Biochemist: The target is a DNA methylase adenine-specific domain-containing protein from Enterobacterales: MNDIQKLSKLITEIKNPSSPSNATNLIKGIELFTGFCLYLVCDGLAKKDFLFKITSEIFDGNIIKNMSKNEVVKYTKAAEAAFLYMDIIKQEEAFTDVLSELFEDLYLTGKNGDGLGQFLTPMDISSLTASLQATSGQSGTFYEECCGAGSMTLARLRERCRREGHYLEQAVQMNDIDPLMVKMAIVQIMAPVAFKDVDIKSVKIFNGNALLNNLKKSFSYTSYHNKKQKV

The starting nanobody is: QVQLVESGGGLVQAGGSLRLSCAASGFTGPVWRMEWYRQAPGKEREGVAEIWDFGHGTRYADSVKGRFTISRDNAKNTVYLQMNSLKPEDTAVYYCNVLGLSSDGYFRNYWGQGTQVTVSA

Predicted structure:
């Protein structure tokens, strides 16, 4: 079983024993996993003394405050999944889109009739991985509206690392109306910065829709002391 | 304004016990991770124990495992370190470290001023 399949299995095991086989439990499991990933990324950035801002609406520390002993098991599985995600990030090329591979595996596993797939539809999967094409521009800011998990931005950053090295003078701006997608985008863009030898000039990730002029900045990072591993 | 206040240090004979506390304030929302570090003269600062918000996430340095117990009171945002069977090599300044989001929007590790623990032979 490869690491994506292991990760997918752990996430499907994040469930309430009284209702283990419905789409609501899977989505809640993904939310818990993503929240823990976000905490690990923030911890990793802070341990490097990297300065960033995040709003309390996106960084919710109260999810587990009143957790029962039965719910501790769910949190343990989510933590194990989040640690495995970070291990995959550390092993893979910088800016690999691990979450898209995960969600494709969750969809395929669900179609194979083990009870879980009866609750996952193409629409459920697509809402978790939705993205819009980023604006073109080799030297400007990468923009990605309705970013989903950040697939287009990740691909552009990965290609630029291959050509230019791991310390990029690149600004990134992304937005999505779904707070879960905003968290996933933060995780996918910033996990390499936290745990690998890479950096980018700046990141701003918003919750909202630019067409409705209701964007709220959820996350910002600037490499103001850009160390550039010049040697 | 983030503020960390350590207390409970002092002088104790080998084999004795002390209980350190650190009260944290000025954070927006809950405080996720609270830690104790120590620094002996002429040595680098080292981690001693950590505890996460969910109460079951504790880890200890091998040198203190079984003798020290970390705990926290989330209502008071206070972390404790119960130090039993103290040895002279436990002599150090003990620092509270708190991972949290402050009202200025920054998420980072914050450090206390330290409290001296001295264990006499």
């Amino acid at each position: 079983m490869n690491d994506i399949q292991k990760l997918s299995k752990l996430i499907t095991e994040i469930k309430n024993p009284s209702s283990p086989s419905n789409a609501t439990n899977l989505i809640k499991g993904i939310e818990l996993f993503t929240g823990f990933c976000l905490y690990l990324v923030c911890d990793g950035l802070a341990k490097k003394d990297f300065l960033f801002k995040i709003t309390s609406e996106i960084f919710d520390g109260n999810i587990i405050k009143n957790m029962s002993k039965n719910e501790v098991v769910k949190y343990t599985k989510a933590a194990e999944a989040a640690f495995l995600y970070m291990d995959i990030i550390k092993q893979e090329e910088a800016f690999t889109d691990v979450l898209s591979e995960l969600f494709e595996d969750l969809y395929l596993t669900g179609k194979n009739g083990d009870g879980l797939g009866q609750f996952l539809t193409p629409m459920d999967i697509s809402s978790l991985t939705a993205s819009l094409q980023a604006t073109s521009g080799q030297s400007g800011t990468f923009y990605e509206e309705c970013c989903g998990a950040g697939s287009m931005t990740l691909a552009r950053l990965r290609e630029r690392c291959r050509r230019e090295g791991h310390y990029l003078e690149q600004a990134v701006q992304m937005n999505d109306i779904d707070p879960l997608m905003v968290k996933m985008a933060i995780v996918q863009i910033m996990a390499p910065v936290a745990f690998k030898d890479v950096d980018i000039k700046s990141v701003k990730i918003f919750n909202g829709n630019a067409l409705l002029n209701n964007l709220k900045k959820s996350f910002s990072y600037t490499s103001y002391h850009n160390k550039k591993q010049k040697v | 304004q983030v503020q960390l206040v350590e207390s409970g240090g002092g002088l104790v004979q080998a084999g004795g016990s002390l209980r350190l506390s650190c009260a944290a304030s000025g954070f927006t929302g809950p405080v996720w991770r609270m830690e104790w570090y120590r620094q002996a003269p002429g040595k680098e600062r080292e981690g001693v124990a950590e505890i996460w918000d969910f109460g079951h996430g504790t880890r200890y340095a091998d040198s203190v495992k079984g003798r020290f117990t970390i705990s926290r009171d989330n209502a008071k945002n206070t972390v404790y370190l119960q130090m039993n069977s103290l040895k002279p090599e436990d002599t150090a300044v003990y620092y509270c470290n708190v991972l949290g989001l402050s009202s200025d929007g920054y998420f980072r590790n914050y450090w206390g001023q330290g409290t001296q623990v001295t264990v006499s032979a």

Structural biologist: All structures and binding outcomes here are predictions, with no measurements behind them.

Biochemist: What does L99→Y do in the binder's CDR3?

Structural biologist: The leucine rests against target D43. With tyrosine, predicted affinity increases greatly, making this mutant the incumbent, the design that later substitutions build on. Y99 reaches target A46 and K47, and its polar tip may suit this charged patch.

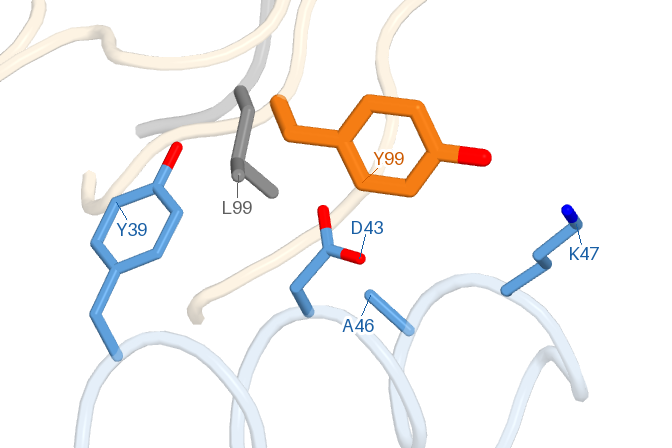
L99→Y beside target Y39, D43, A46 and K47, with the old side chain gray, the new orange and target residues blue. Only one of the repeated predictions is pictured each time, with dashes for its possible hydrogen bonds; only those that persist from model to model count as bonds in the text.

Biochemist: And F107→Y in the same loop?

Structural biologist: The phenylalanine sits among target Y39, C42, D43, A46, F52 and F59. Predicted binding is sharply reduced. Tyrosine keeps most of those neighbours, but burying its hydroxyl in a largely nonpolar pocket is probably costly.

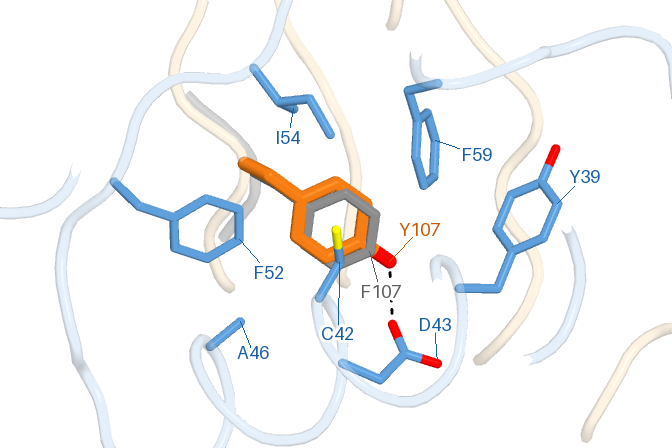
F107→Y among target C42, A46, F52 and F59.

Biochemist: What if L101→F and Y106→M accompany F107→Y?

Structural biologist: Near F107's pocket, L101 touches target I54, S56 and F59, while Y106 lies along target L51, F52 and K53. This mutant is far less likely to bind, by the model. No reliable pose emerges, so contacts cannot explain why.

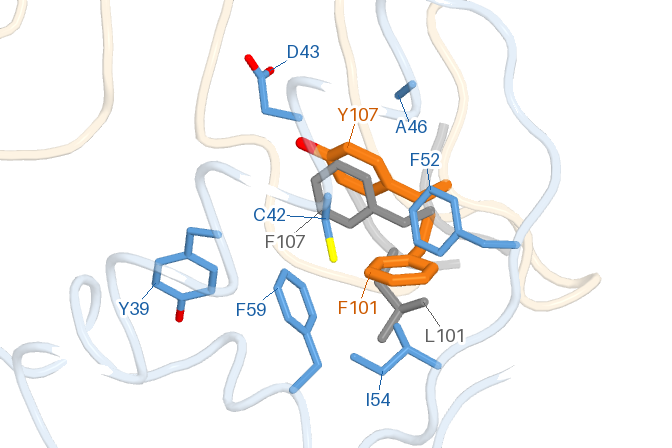
F107→Y and L101→F with target F52, I54 and F59.

Biochemist: How about D53→N in CDR2 with Y99→D?

Structural biologist: D53 has no steady partner, and Y99 meets target A46 and K47. Predicted binding is improved, and both substitutions are kept. N53 touches target I64, while D99 hydrogen-bonds to target Y39 despite the like-charged D43 nearby. Either contact could be responsible.

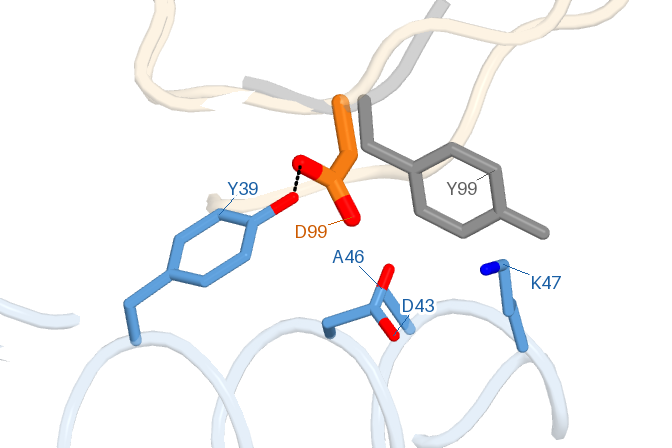
Y99→D near target Y39, D43, A46 and K47.

Biochemist: What does P30→N do in CDR1?

Structural biologist: The proline leans on target I64. Predicted binding is essentially unchanged, so the incumbent stays. N30 hydrogen-bonds to target D60, perhaps only repaying the cost of displacing water.

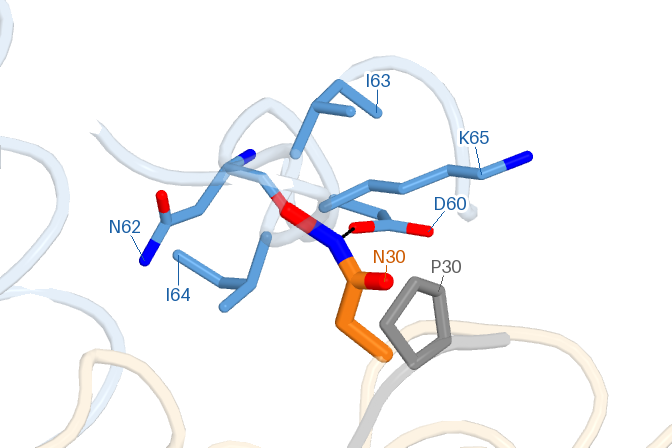
P30→N beside target D60, N62 and I64.

Biochemist: And E50→I in CDR2?

Structural biologist: The glutamate only grazes target F83. The mutant is predicted to bind much more weakly. I50 finds no steady partner, and binder W32, R33 and W52 each lose contact with part of a target helix, suggesting that E50 supports its neighbours.

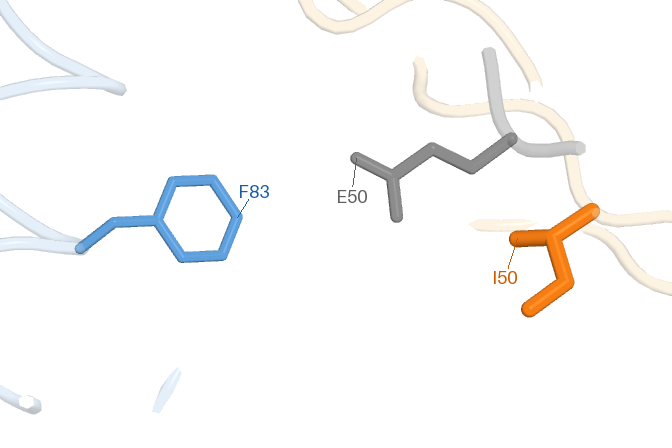
E50→I near target F83.

Biochemist: What about W52→S with N53→F?

Structural biologist: W52 lies against target F36, Y39 and F83, and N53 against target I64. Predicted affinity decreases steeply. Serine loses the aromatic cluster, a plausible cause, although F53, which merely brushes I64, may contribute.

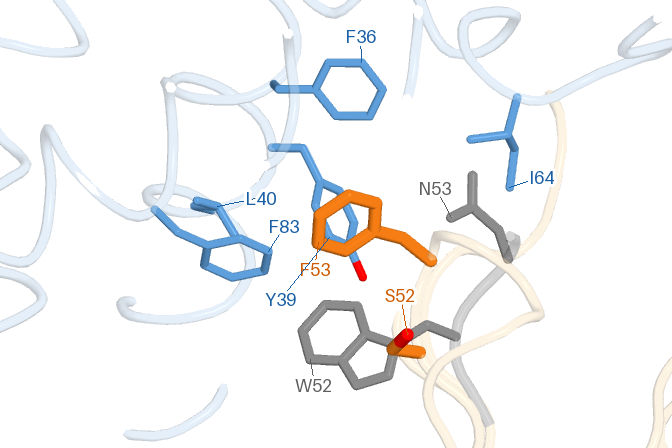
W52→S and N53→F near target F36, Y39, I64 and F83, with the old binder laid onto the new pose.

Biochemist: How do N97→Q and Y106→L fare in CDR3?

Structural biologist: N97 skims target K47, and Y106 covers the target strand from L51 to K53. Predicted affinity stays about level, and neither is kept. Q97 hydrogen-bonds to K47 while L106 retains only K53, so gains and losses may cancel.

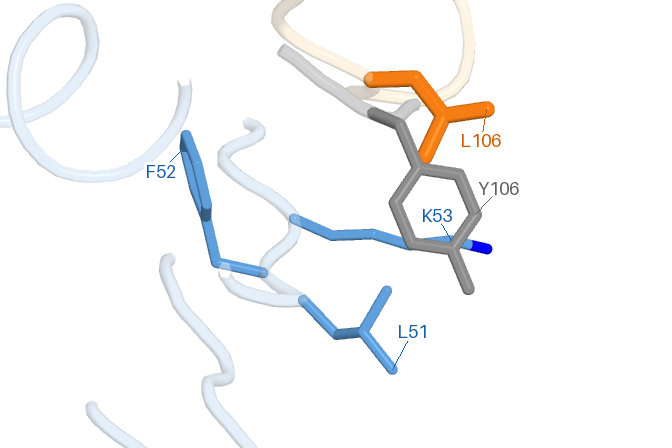
Y106→L along target L51, F52 and K53.

Biochemist: And D99→E, D104→E and N109→Y together?

Structural biologist: D99 bonds to target Y39, D104 brushes target K53, and N109 touches target A46 and K47. The combination is predicted to diminish binding greatly. E99 keeps its partners, while E104's backbone and Y109 add hydrogen bonds to target K53 and D43, respectively. Those gains don't explain the result, though contacts lost by binder W32 and R33 might.

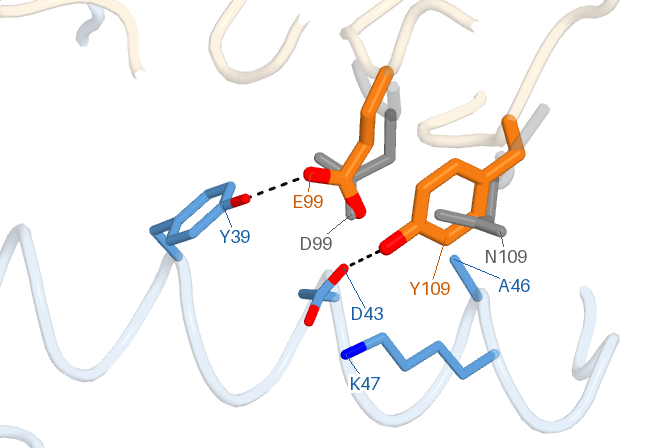
D99→E and N109→Y beside target Y39, D43, A46 and K47.

Biochemist: What happens with P30→N, W52→F and D99→R?

Structural biologist: P30 touches target I64, W52 meets the aromatic cluster, and D99 sits by target Y39 and D43. This mutant is predicted to bind more tightly and becomes the incumbent. N30 hydrogen-bonds to target D60 and the backbone of N62 and I64, and binder F52 preserves the aromatic contacts. R99 forms a salt bridge with target D43, though it also approaches the positive K47. Replacing repulsion at D43 with attraction plausibly helps, but no substitution can take sole credit.

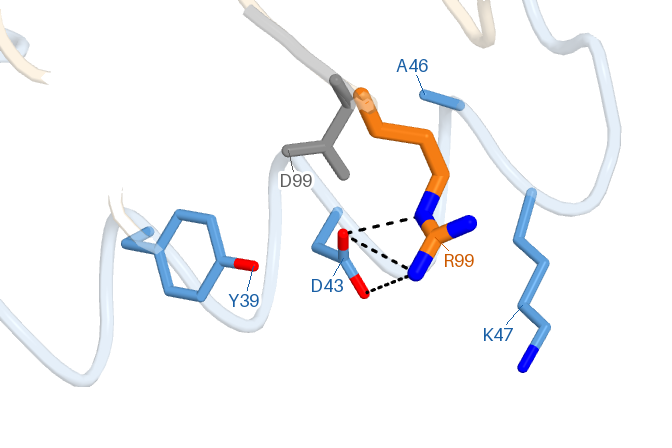
D99→R beside target Y39, D43, A46 and K47.

Biochemist: What about Y106→H alone?

Structural biologist: The tyrosine spans target L51, F52 and K53. Predicted binding is about the same, so Y106 stays. Histidine touches only K53, which suggests that the broader coverage adds little.

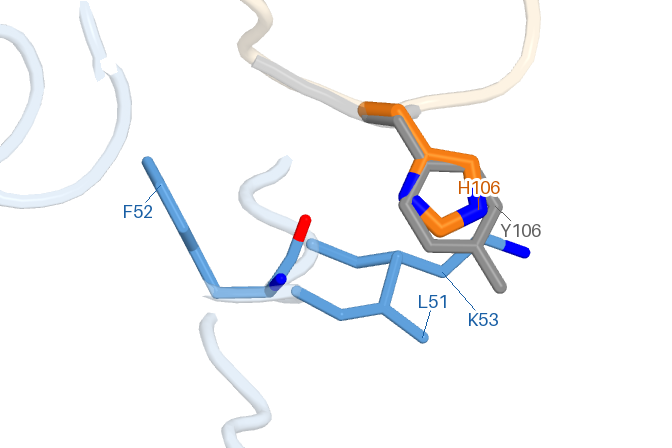
Y106→H along target L51, F52 and K53.

Biochemist: And T28→I, R99→F and F107→L?

Structural biologist: T28 in CDR1 grazes target S56, R99 pairs with target D43, and F107 fills its pocket. By the model, binding becomes far less likely. The pose is too uncertain to interpret, though removing both the charge and the pocket's ring could be costly.

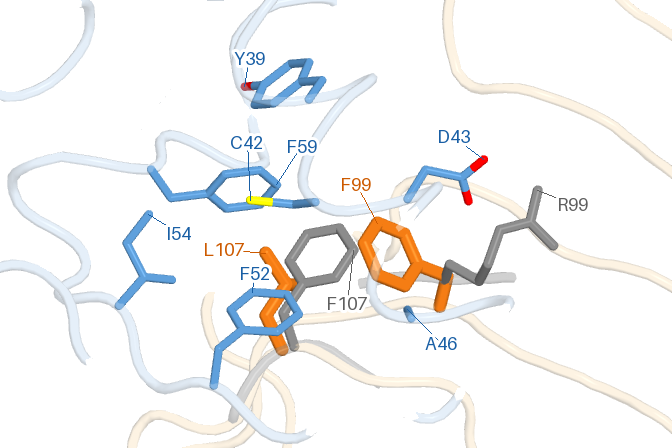
F107→L and R99→F with target Y39, D43, F52 and F59.

Biochemist: How does binder F52→Y do with F107→N?

Structural biologist: Binder F52 contacts target F36, Y39 and F83, while F107 sits between the target's helix and strand. Predicted affinity decreases markedly. The pose shifts, Y52 trades target F36 for L40 and D43, and N107 retains only target A46 and F52. A small polar amide probably fills that pocket poorly, although either substitution could matter.

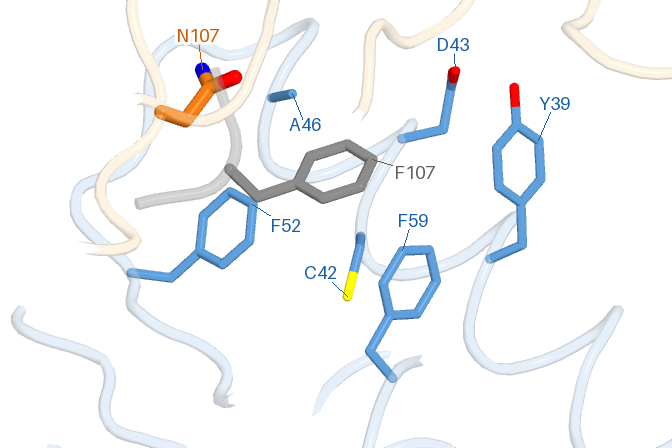
F107→N among target Y39, C42, A46, F52 and F59.

Biochemist: What about G29→S, R99→G and G105→T?

Structural biologist: G29 lightly touches target D60 and I63, R99 holds its salt bridge, and G105 makes a backbone hydrogen bond with target I54. Predicted binding is reduced. S29 meets target F59 and T105 keeps the backbone bond, but G99 cannot pair with target D43, which may account for the decline.

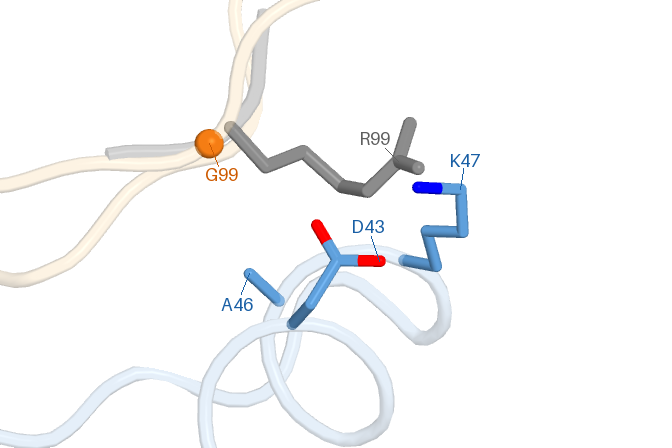
R99→G near target D43, A46 and K47.

Biochemist: And T28→S, N53→Q and G105→K?

Structural biologist: T28 skims target S56, N53 skims target I64 and M67, and G105 bonds to target I54. The mutant is predicted to bind more weakly. S28 has no steady contact, Q53 brushes I64, and K105 keeps the backbone bond. Binder N30 loses a hydrogen bond to target D60, so the effect may be indirect.

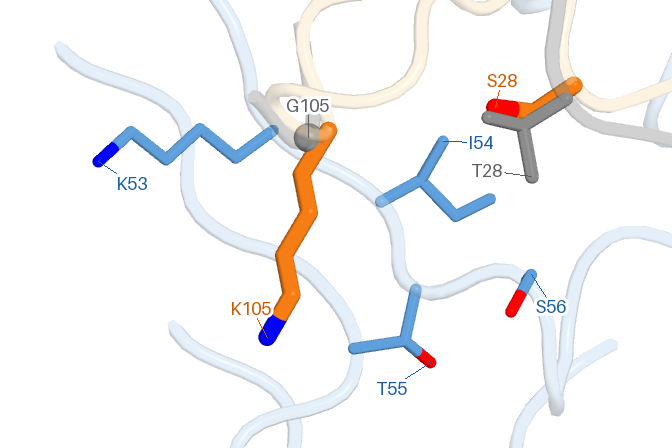
G105→K and T28→S near target K53, I54, T55 and S56.

Biochemist: What do G29→W and R108→F do?

Structural biologist: G29 makes glancing contact with target D60 and I63, as R108 does with target A46. Together they are predicted to diminish binding severely. Neither ring finds a steady partner. Binder N30 loses a bond to target D60, and L101 leaves target I54 and S56, perhaps because the added bulk disturbs the loops.

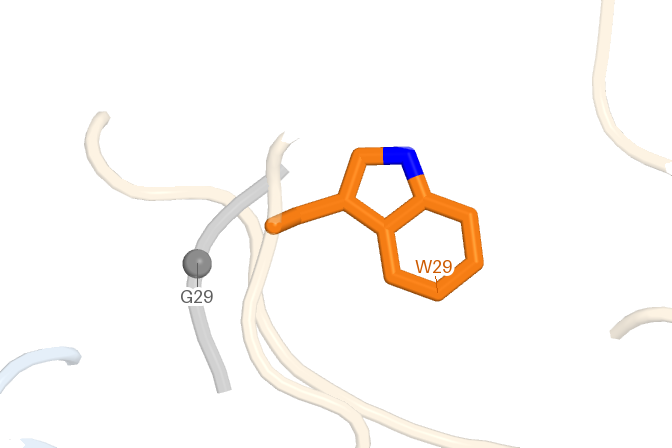
G29→W, with the old binder laid onto the new pose and no target residue close enough to draw.

Biochemist: How about T28→L with F54→W?

Structural biologist: T28 grazes target S56, and F54 in CDR2 nestles against target F36, M67, Y75 and T76. Predicted binding is roughly unchanged, so neither is kept. L28 settles on S56, while W54 adds target I64, V72 and A79 and hydrogen-bonds to T76. Binder F52 loses target F36, possibly offsetting those gains.

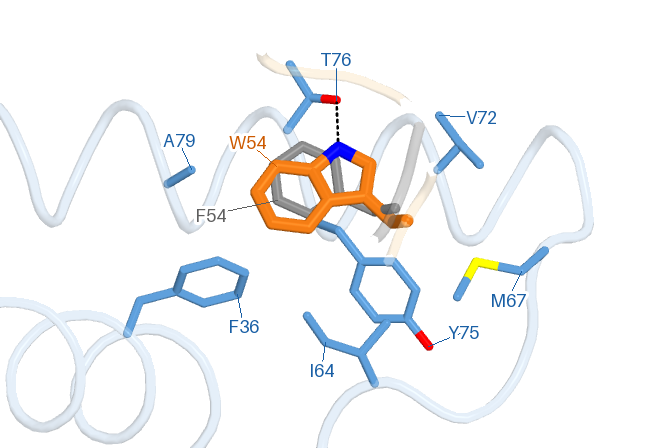
F54→W among target F36, M67, Y75 and T76.

Biochemist: Which design comes out best overall?

Structural biologist: The incumbent carrying P30→N, W52→F, D53→N and L99→R, which is predicted to bind far more tightly than the start: QVQLVESGGGLVQAGGSLRLSCAASGFTGNVWRMEWYRQAPGKEREGVAEIFNFGHGTRYADSVKGRFTISRDNAKNTVYLQMNSLKPEDTAVYYCNVRGLSSDGYFRNYWGQGTQVTVSA

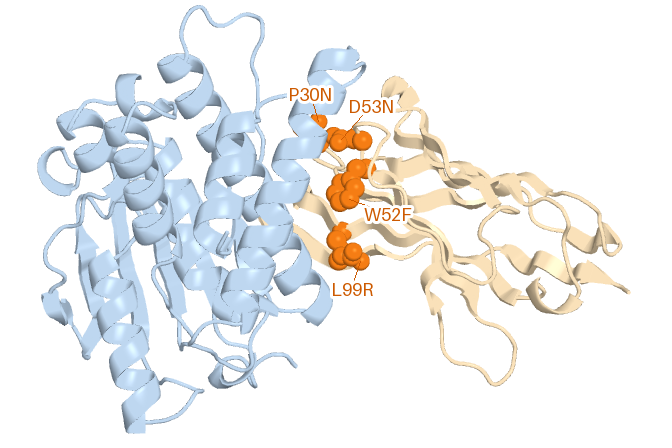
The whole final complex, with the target pale blue, the binder pale orange and side chains that differ from the start as orange spheres.

Biochemist: What does this target want from a binder?

Structural biologist: The predictions favor aromatic rings on its nonpolar patches: binder F107 between target Y39, C42, A46, F52 and F59, and binder W32, F52 and F54 around target F36. They favor polar partners alongside, with binder R33 and R99 pairing with target D43, and N30 bonding to the target's D60 loop, though N30 brings no predicted gain alone. Binder L101 and the backbone of G105 hold target I54, while binder position 106 appears tolerant.

They disfavor a polar group at binder position 107 and isoleucine in place of E50. Less certainly, since those substitutions come in combinations, they disfavor removing the ring at 52, stripping the side chain from 99, or placing large rings at 29 and 108.